# A nanobody against an HK97 gp10 family phage protein

The target is an HK97 gp10 family phage protein from Propionibacteriaceae, and the sequence used here may be just one domain of it. The site is mostly helical, with nonpolar side chains lying among charged ones.

Target sequence: MPVAEELSERQKAALIRQQLSDANARGEAARAKVLIDEFLAAAKERGLQPRPLKARTLDGHTVKTDKTGWYLRTNHSVALDTEGNYYSLVVPGGWKERLRGVRLQPTLAPLVIGRGGRDGETGDLREFLAWTLDGTIPQD

Starting nanobody: QVQLVESGGGLVQAGGSLRLSCAASGFTFRMSKMYWYRQAPGKEREWVAAINKDGSRTEYADSVKGRFTISRDNAKNTVYLQMNSLKPEDTAVYYCYVLRLGDYWGQGTQVTVSA

Backbone model:
């Protein structure tokens, strides 16, 4: 068997593509962090109060979460917490989560929200942050 | 890039009317709250009116309530300010404004109301 450092040309190309993809994701997350930090500062300055966040299970029930922050889309499918962490609010779960709530895990914030959705609410993170700040996206 | 271009200003006699327009580009206009501000000579810029994304809620400064009407046409990416019963104290440069992650202003249009 070849040693790892003697990969085939095909394996080397795949590794390079993976490394480029990972670097692009880190670069995207870094740019998203700048926008999120601008939002957090503006929200604080303007007194935009955070609220306890609720999530929806895959079978359509609303459940409590352990996070407080702001919804970024009109369907409340994604949110920020008060520290600028980004969350999907569509979660797996059932009757236990309906009774007890769910503990959320953050994900990397993308620069484009809602890719692959059918509802036409796909757009730049910058737009959704601006609309959350100006009151366009309901928080109730 | 966000661009806001006001038009429709001019000279009018007291009691007259004008309609201002603001053409917007570089952002998703139909989803954005829009504002009018004005700045009279020697005074600070002041808020005049606001309109939400679909026009279902409008808000006005007390000084213009009942005389000014803000409206929008999302098909034309344009916000309007209908100004009736104009007074000399309405003389100002009128600015279109949108809040995003920063403040964005048009270049303004002059409205002058003569006695």
């Amino acid at each position: 068997m070849p040693v790892a450092e003697e990969l085939s040309e095909r394996q080397k190309a795949a590794l390079i593509r993976q490394q480029l993809s990972d670097a692009n994701a880190r670069g995207e997350a870094a740019r998203a962090k700048v926008l999120i930090d601008e939002f957090l500062a503006a929200a604080k300055e303007r007194g935009l109060q955070p609220r306890p966040l609720k999530a929806r299970t895959l079978d359509g029930h609303t459940v409590k979460t352990d996070k407080t922050g702001w919804y970024l889309r009109t369907n409340h499918s994604v949110a920020l917490d008060t520290e600028g962490n980004y969350y999907s609010l569509v979660v797996p779960g059932g009757w236990k989560e309906r009774l007890r709530g769910v503990r959320l895990q953050p994900t990397l914030a993308p620069l484009v929200i809602g890719r692959g959705g059918r509802d036409g609410e796909t757009g730049d993170l910058r737009e959704f942050l601006a609309w959350t700040l100006d009151g366009t996206i309901p928080q109730d | 890039q966000v661009q806001l271009v006001e038009s429709g200003g001019g000279l009018v006699q007291a009691g007259g009317s004008l309609r201002l327009s603001c053409a917007a580009s570089g952002f998703t206009f139909r989803m954005s709250k829009m504002y009018w501000y004005r700045q009279a000579p020697g005074k600070e810029r002041e808020w005049v009116a606001a309109i939400n994304k679909d026009g279902s809620r409008t808000e006005y400064a007390d000084s213009v309530k009942g005389r000014f009407t803000i409206s929008r046409d999302n098909a034309k990416n344009t916000v309007y300010l209908q100004m009736n019963s104009l007074k000399p104290e309405d003389t100002a440069v009128y600015y279109c404004y949108v809040l995003r992650l920063g403040d964005y202003w048009g270049q303004g249009t002059q409205v002058t109301v003569s006695a």

Numbering runs sequentially along each chain and follows no antibody scheme. All structures and binding changes here are a computational model's predictions, not experimental observations.

In the starting model, the nanobody's CDR1 loop meets target Glu127 and Trp131, and CDR2 rests on target Thr136. CDR3 reaches a nonpolar patch that includes target Phe39, Leu129 and Leu133, and forms salt bridges with target Arg46 and Glu127. Each trial makes one mutation in the nanobody and is compared with the parent, the best design up to that point.

## CDR3 near Arg126, CDR1 and CDR2 near Trp131 and Thr136

Trial 1 is Gly102Pro, at a CDR3 glycine with no steady contact to the target. The modelled interface improves greatly, and this variant becomes the parent. Pro102 only grazes target Arg126, but its neighbours shift. Binder Leu101 gains a backbone hydrogen bond to Arg126 while leaving target Leu35, binder Leu99 reaches target Asp134, and binder Arg100 packs against target Glu127. Proline restricts the backbone, so it probably helps by holding the loop in a shape that suits the site.

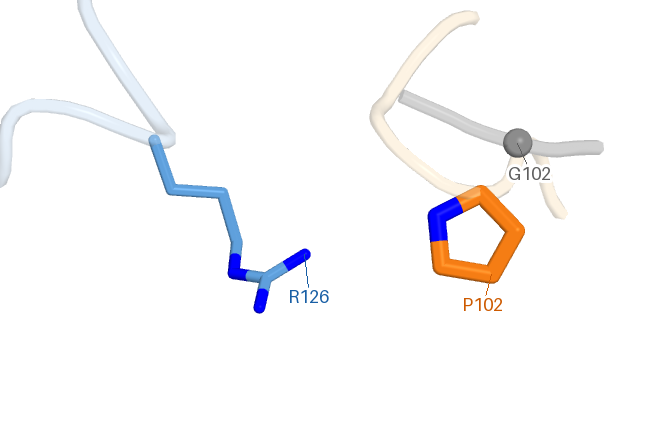
Gly102Pro beside target Arg126, with the old side chain in gray, the new one in orange and target residues in blue. Each close-up shows one of several predicted models, with close polar atoms joined by dashes; a bond that most other predictions lack is treated as absent in the text.

Trial 2 makes Ser32Asp in CDR1, where the serine hydrogen bonds to target Trp131. The mutation is predicted to diminish binding sharply, and the model cannot place the nanobody with confidence. Aspartate may be too large for this spot, and its charge could add repulsion from target Glu127 and Asp134.

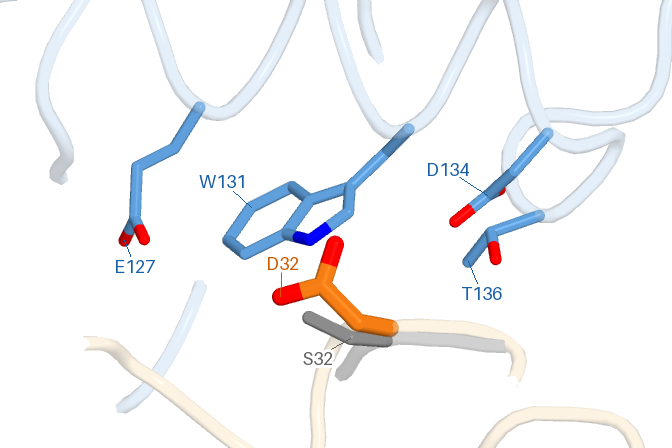
Ser32Asp laid onto the parent's pose, with target Glu127, Trp131, Asp134 and Thr136.

Next door, binder Lys33 lies against target Asp134 and forms a backbone hydrogen bond with it. Trial 3, Lys33Asn, is predicted to be highly deleterious, and no reliable pose emerges. Asparagine could in principle keep a backbone bond, so the loss more likely reflects lysine's long chain or its positive charge beside an acidic residue.

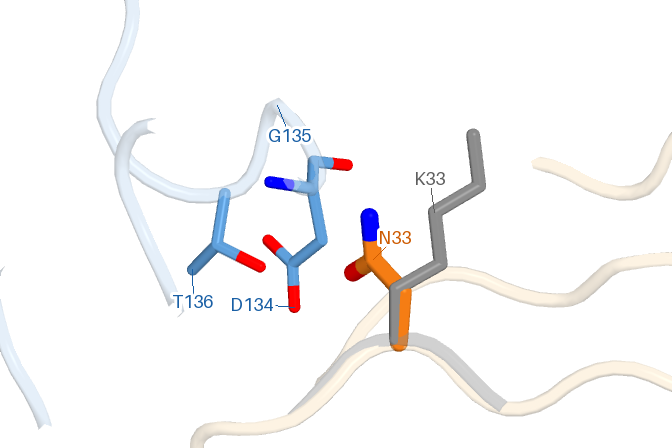
Lys33Asn laid onto the parent's pose, with target Asp134, Gly135 and Thr136.

Trial 4 moves to CDR2 with Lys53Arg, replacing a lysine that rests on target Thr136. The modelled interface deteriorates markedly. Arg53 only brushes target Thr136 and Ile137. Binder Leu99 picks up target Ala130, but binder Asp103 loses its salt bridge to target Arg46. The charge is unchanged, which suggests that arginine's broad end group fits poorly and may shift how the nanobody sits.

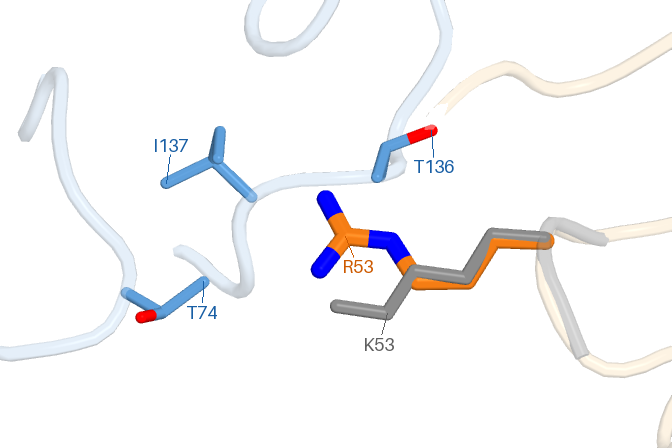
Lys53Arg near target Thr74, Thr136 and Ile137.

## CDR3 against Arg46 and the nonpolar patch

Binder Leu99 packs against target Arg46, Leu133 and Asp134, and trial 5 tests Leu99Ser. It is predicted to be very damaging. Ser99 hydrogen bonds to Arg46 and still touches Asp134, but no longer reaches Leu133. Target Glu127 also loses its backbone hydrogen bond with binder Thr28 and its packing with binder Arg100. The new polar bond apparently cannot make up for the nonpolar surface removed from beside Leu133.

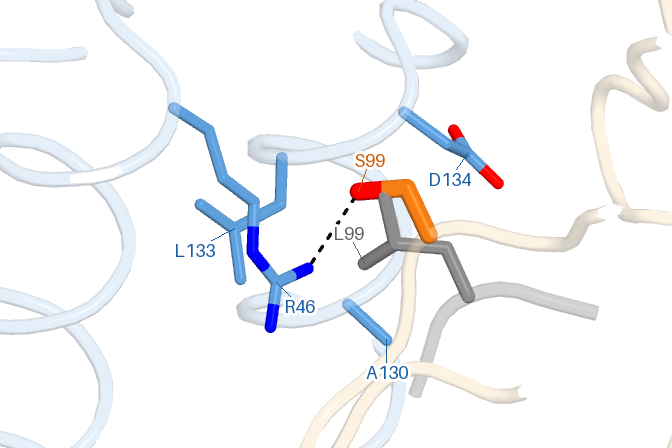
Leu99Ser with target Arg46, Ala130, Leu133 and Asp134.

In trial 6, Tyr97Ala removes a binder side chain that hydrogen bonds to target Arg46. Predicted binding falls steeply, and the placement of the nanobody becomes uncertain. The missing hydrogen bond is one plausible cause. The ring may also support the base of CDR3, and this mutation cannot separate the two roles.

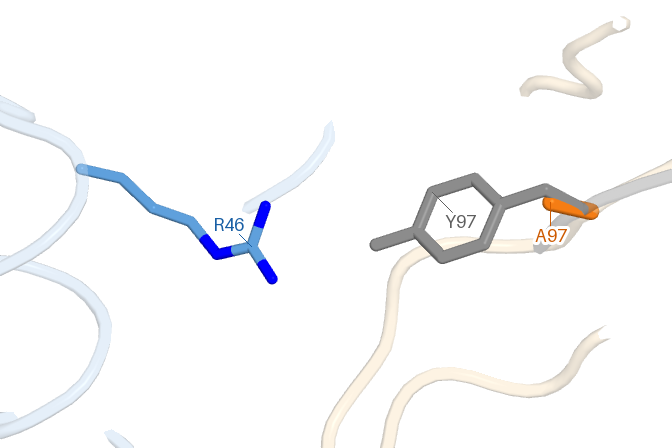
Tyr97Ala laid onto the parent's pose, with target Arg46.

Trial 7 is Leu101Phe. The binder's leucine sits against target Phe39, Leu129 and Leu133, while its backbone hydrogen bonds to target Arg126. The swap is predicted to be strongly deleterious. Phe101 keeps those contacts and adds packing on Arg126 and target Ala130, yet the salt bridge from binder Asp103 to target Arg46 disappears. The rigid ring is probably too bulky, touching more of the target at the expense of the loop's overall fit.

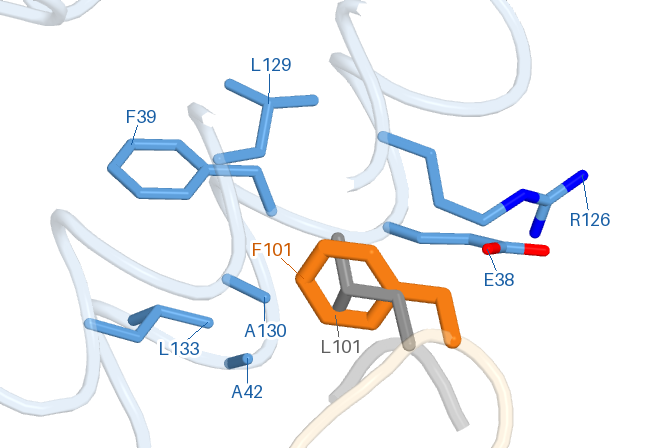
Leu101Phe among target Glu38, Phe39, Arg126, Leu129, Ala130 and Leu133.

## CDR1 along Trp131 and Asp134, CDR3 beside Phe39

Trial 8 returns to binder Lys33, with its packing and backbone bond to target Asp134, and makes Lys33Tyr. This is predicted to diminish binding severely, and the model settles on no trustworthy pose. A large aromatic residue serves no better than the small amide did, which points to a need for lysine's charge, its slender flexibility, or both.

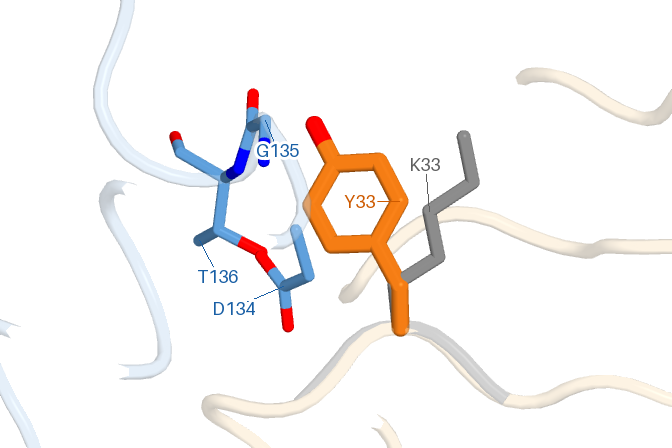
Lys33Tyr laid onto the parent's pose, with target Asp134, Gly135 and Thr136.

In the parent, binder Met31 lies on target Trp131 and makes backbone hydrogen bonds with Trp131 and Thr136. Trial 9 introduces Met31Ile, which is predicted to be highly damaging and leaves the binding mode unresolved. Both residues are nonpolar, so shape is the likely issue. Isoleucine branches next to the backbone and may be unable to follow the tryptophan ring as flexible methionine can.

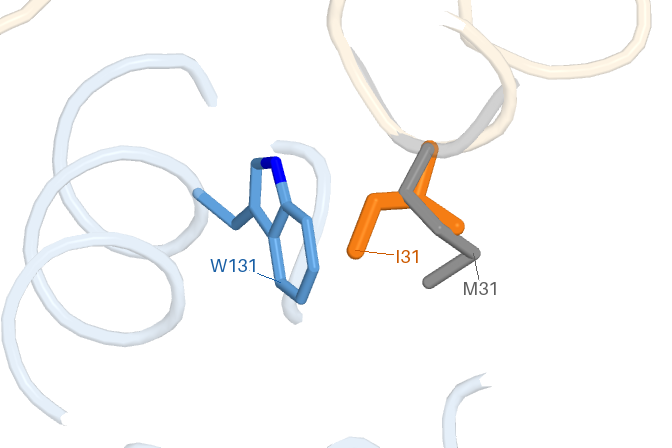
Met31Ile laid onto the parent's pose, with target Trp131.

Trial 10, Ser32Asn, again replaces the binder serine that hydrogen bonds to target Trp131. The modelled interface deteriorates substantially. Asn32 bonds to target Glu127 instead, while binder Thr28 loses its hydrogen bonds to Glu127 and its packing on Trp131. Asparagine is uncharged, so repulsion alone cannot explain the results at this position. A side chain larger than serine seems to upset the local arrangement.

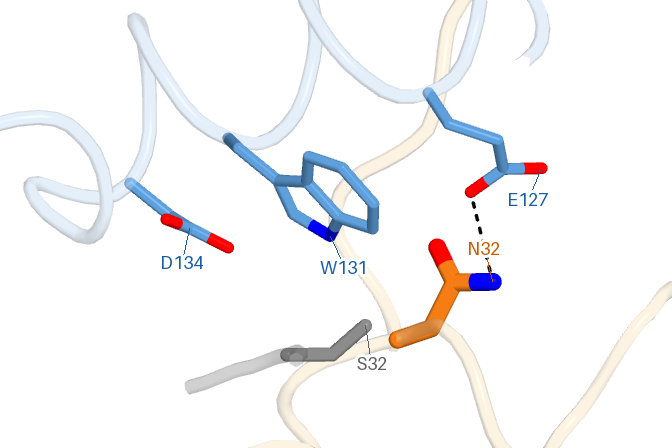
Ser32Asn with target Glu127, Trp131 and Asp134.

Back in CDR3, trial 11 applies Leu101Met to the residue facing target Phe39, Leu129 and Leu133. It is predicted to be deleterious, though less so than phenylalanine. Met101 retains those contacts and the backbone bond to target Arg126, and extends to target Leu35 and Glu38. Once more, binder Asp103 loses its salt bridge to target Arg46. The longer side chain may seat the loop less well than compact leucine does.

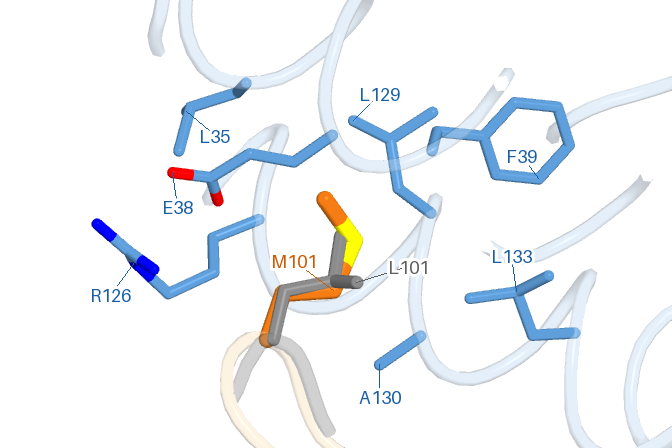
Leu101Met among target Leu35, Glu38, Phe39, Arg126, Leu129 and Leu133.

Trial 12 makes Arg30Tyr in CDR1, where the arginine only skims target Gly120. The change is predicted to be neutral, and the parent is kept. Tyr30 finds no lasting contact, and binder Arg100 stops packing against target Glu127. Position 30 appears to lie at the rim of the interface, where quite different side chains can be accommodated.

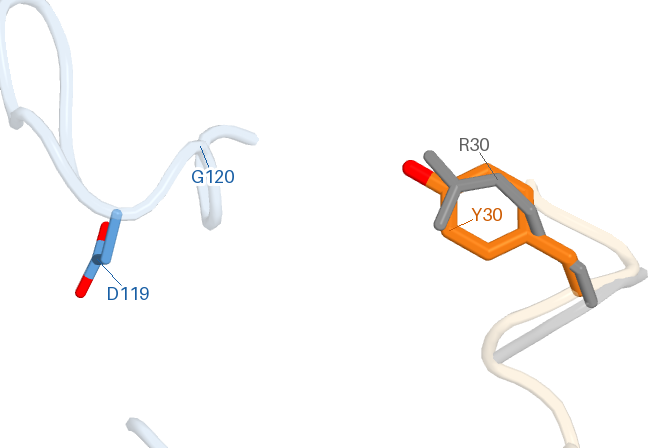
Arg30Tyr near target Asp119 and Gly120.

## The middle of CDR3, and CDR1 at Trp131

Binder Arg100 packs against target Glu127 and forms a salt bridge with it. Trial 13, Arg100Gly, removes the whole side chain. The mutation is predicted to boost binding, and the variant becomes the parent. Gly100 makes only a glancing contact with target Ala130, binder Leu99 now packs on Ala130, and binder Met31 loses its backbone bond to target Trp131. These contacts do not readily explain the gain. An exposed salt bridge can be worth little, and glycine may let the loop settle closer to the helix.

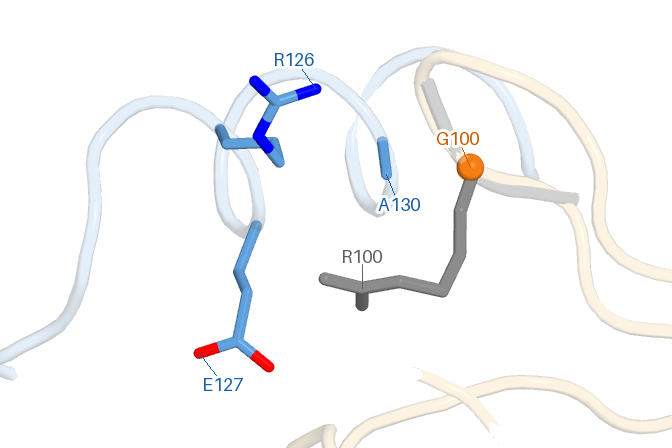
Arg100Gly with target Arg126, Glu127 and Ala130.

In this parent, binder Leu101 touches target Glu38 as well as Phe39, Leu129 and Leu133, and still bonds through its backbone to Arg126. Trial 14 tests Leu101Ile, which is predicted to be tolerated but brings no clear gain, so leucine stays. Ile101 makes the same contacts. Elsewhere, binder Met31 gains a backbone bond to target Thr136 and binder Leu99 leaves target Ala130. The patch seems to accept either branched side chain of this size.

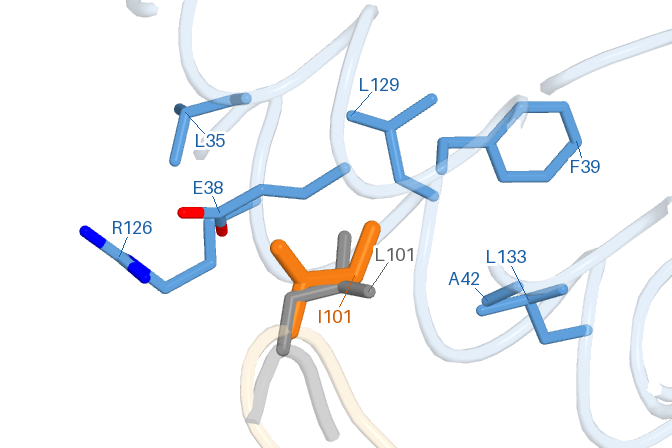
Leu101Ile among target Glu38, Phe39, Arg126, Leu129 and Leu133.

Trial 15 repeats Leu101Phe, now with Gly100 beside the leucine and its contacts to target Glu38, Phe39, Leu129 and Leu133. The result is a large predicted drop in binding. The ring again adds packing on target Arg126 and Ala130, and this time binder Leu99 loses target Arg46 and Asp134. With either parent, extra bulk at position 101 costs contacts elsewhere in CDR3, consistent with crowding.

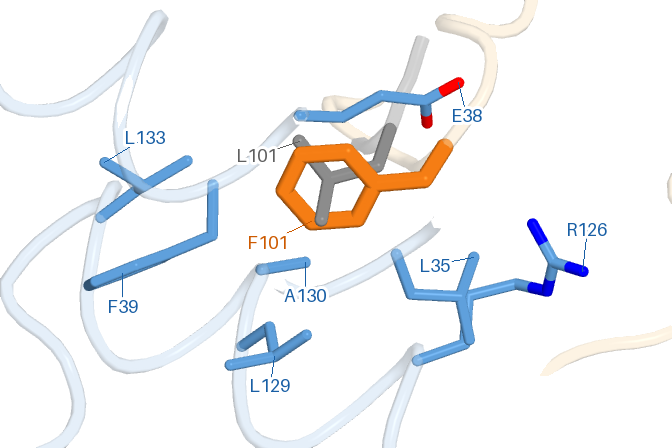
Leu101Phe among target Leu35, Glu38, Phe39, Arg126, Leu129, Ala130 and Leu133.

Trial 16 is Leu99Val, at the binder residue that now lies against target Arg46, Ala130, Leu133 and Asp134. The mutation is predicted to be advantageous and is carried forward. Val99 touches the same residues, so the contacts alone do not account for the improvement. Unlike serine, valine keeps a nonpolar surface against Leu133, and its shorter, less mobile side chain may fit with less strain than leucine.

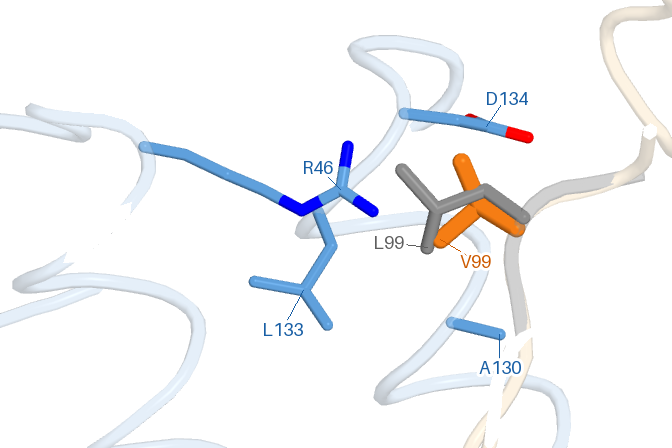
Leu99Val with target Arg46, Ala130, Leu133 and Asp134.

With Val99 in place, trial 17 revisits Leu101Ile, where leucine still meets target Glu38, Phe39, Leu129 and Leu133. Predicted binding is essentially unchanged, and the parent stands. Ile101 preserves that packing and the backbone bond to target Arg126, supporting the idea that the two isomers are interchangeable here.

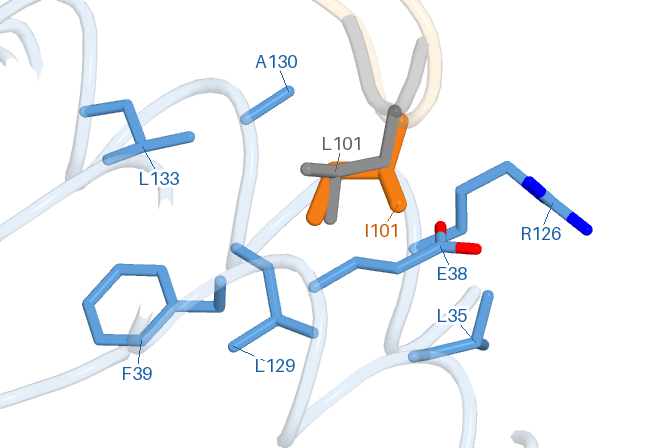
Leu101Ile among target Leu35, Glu38, Phe39, Arg126, Leu129 and Leu133.

Trial 18 makes Ser32Phe, replacing the binder hydroxyl that bonds to target Trp131. It is predicted to be severely damaging, with no dependable pose for the complex. Phenylalanine cannot form that bond and is much larger. Acidic, neutral polar and aromatic replacements all fare badly, suggesting a tight space suited to serine.

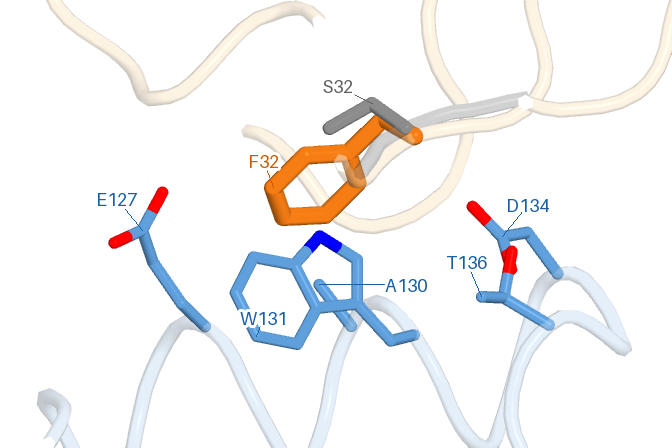
Ser32Phe laid onto the parent's pose, with target Glu127, Ala130, Trp131, Asp134 and Thr136.

## The complete interface

The best design overall is Leu99Val/Arg100Gly/Gly102Pro, with every mutation in CDR3. Its interface is modelled with confidence, and it is predicted to bind far better than the starting nanobody.

Final nanobody: QVQLVESGGGLVQAGGSLRLSCAASGFTFRMSKMYWYRQAPGKEREWVAAINKDGSRTEYADSVKGRFTISRDNAKNTVYLQMNSLKPEDTAVYYCYVVGLPDYWGQGTQVTVSA

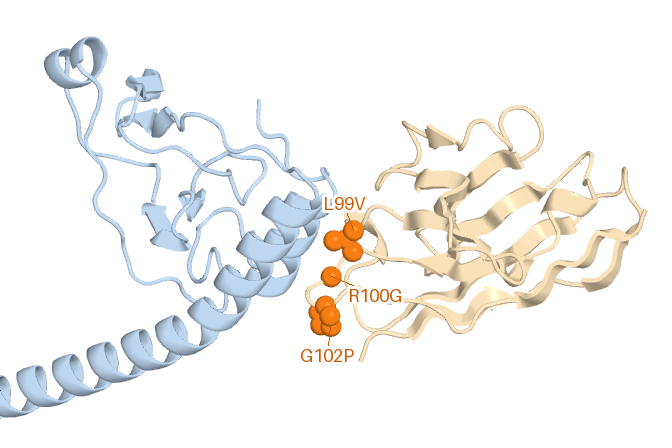
The whole final complex, with the target in pale blue, the nanobody in pale orange and the side chains that differ from the start as orange spheres.

The predictions favor a compact CDR3 against the target's helices. Binder position 101 needs leucine or isoleucine on target Phe39, Leu129 and Leu133, with its backbone bonded to Arg126. Position 99 does best with a small nonpolar valine beside target Ala130 and Leu133. Glycine at 100 and proline at 102 are preferred although they hardly touch the target, probably because they shape the loop. Binder Tyr97 and Asp103 supply polar partners for target Arg46, and several poorer variants lose the Asp103 salt bridge.

In the other loops, the predictions favor keeping binder Thr28 on target Glu127 and Trp131, flexible Met31 and small Ser32 on Trp131, Lys33 on target Asp134, and Lys53 on target Thr136. Position 30 accepts either arginine or tyrosine.

The models argue against enlarging position 32, putting a longer or aromatic side chain at 101, placing polar serine at 99, or stripping the tyrosine from 97. Even the mild-looking Met31Ile and Lys53Arg are disfavored. On this target, predicted binding seems to depend more on how well each loop fits than on how many residues it touches.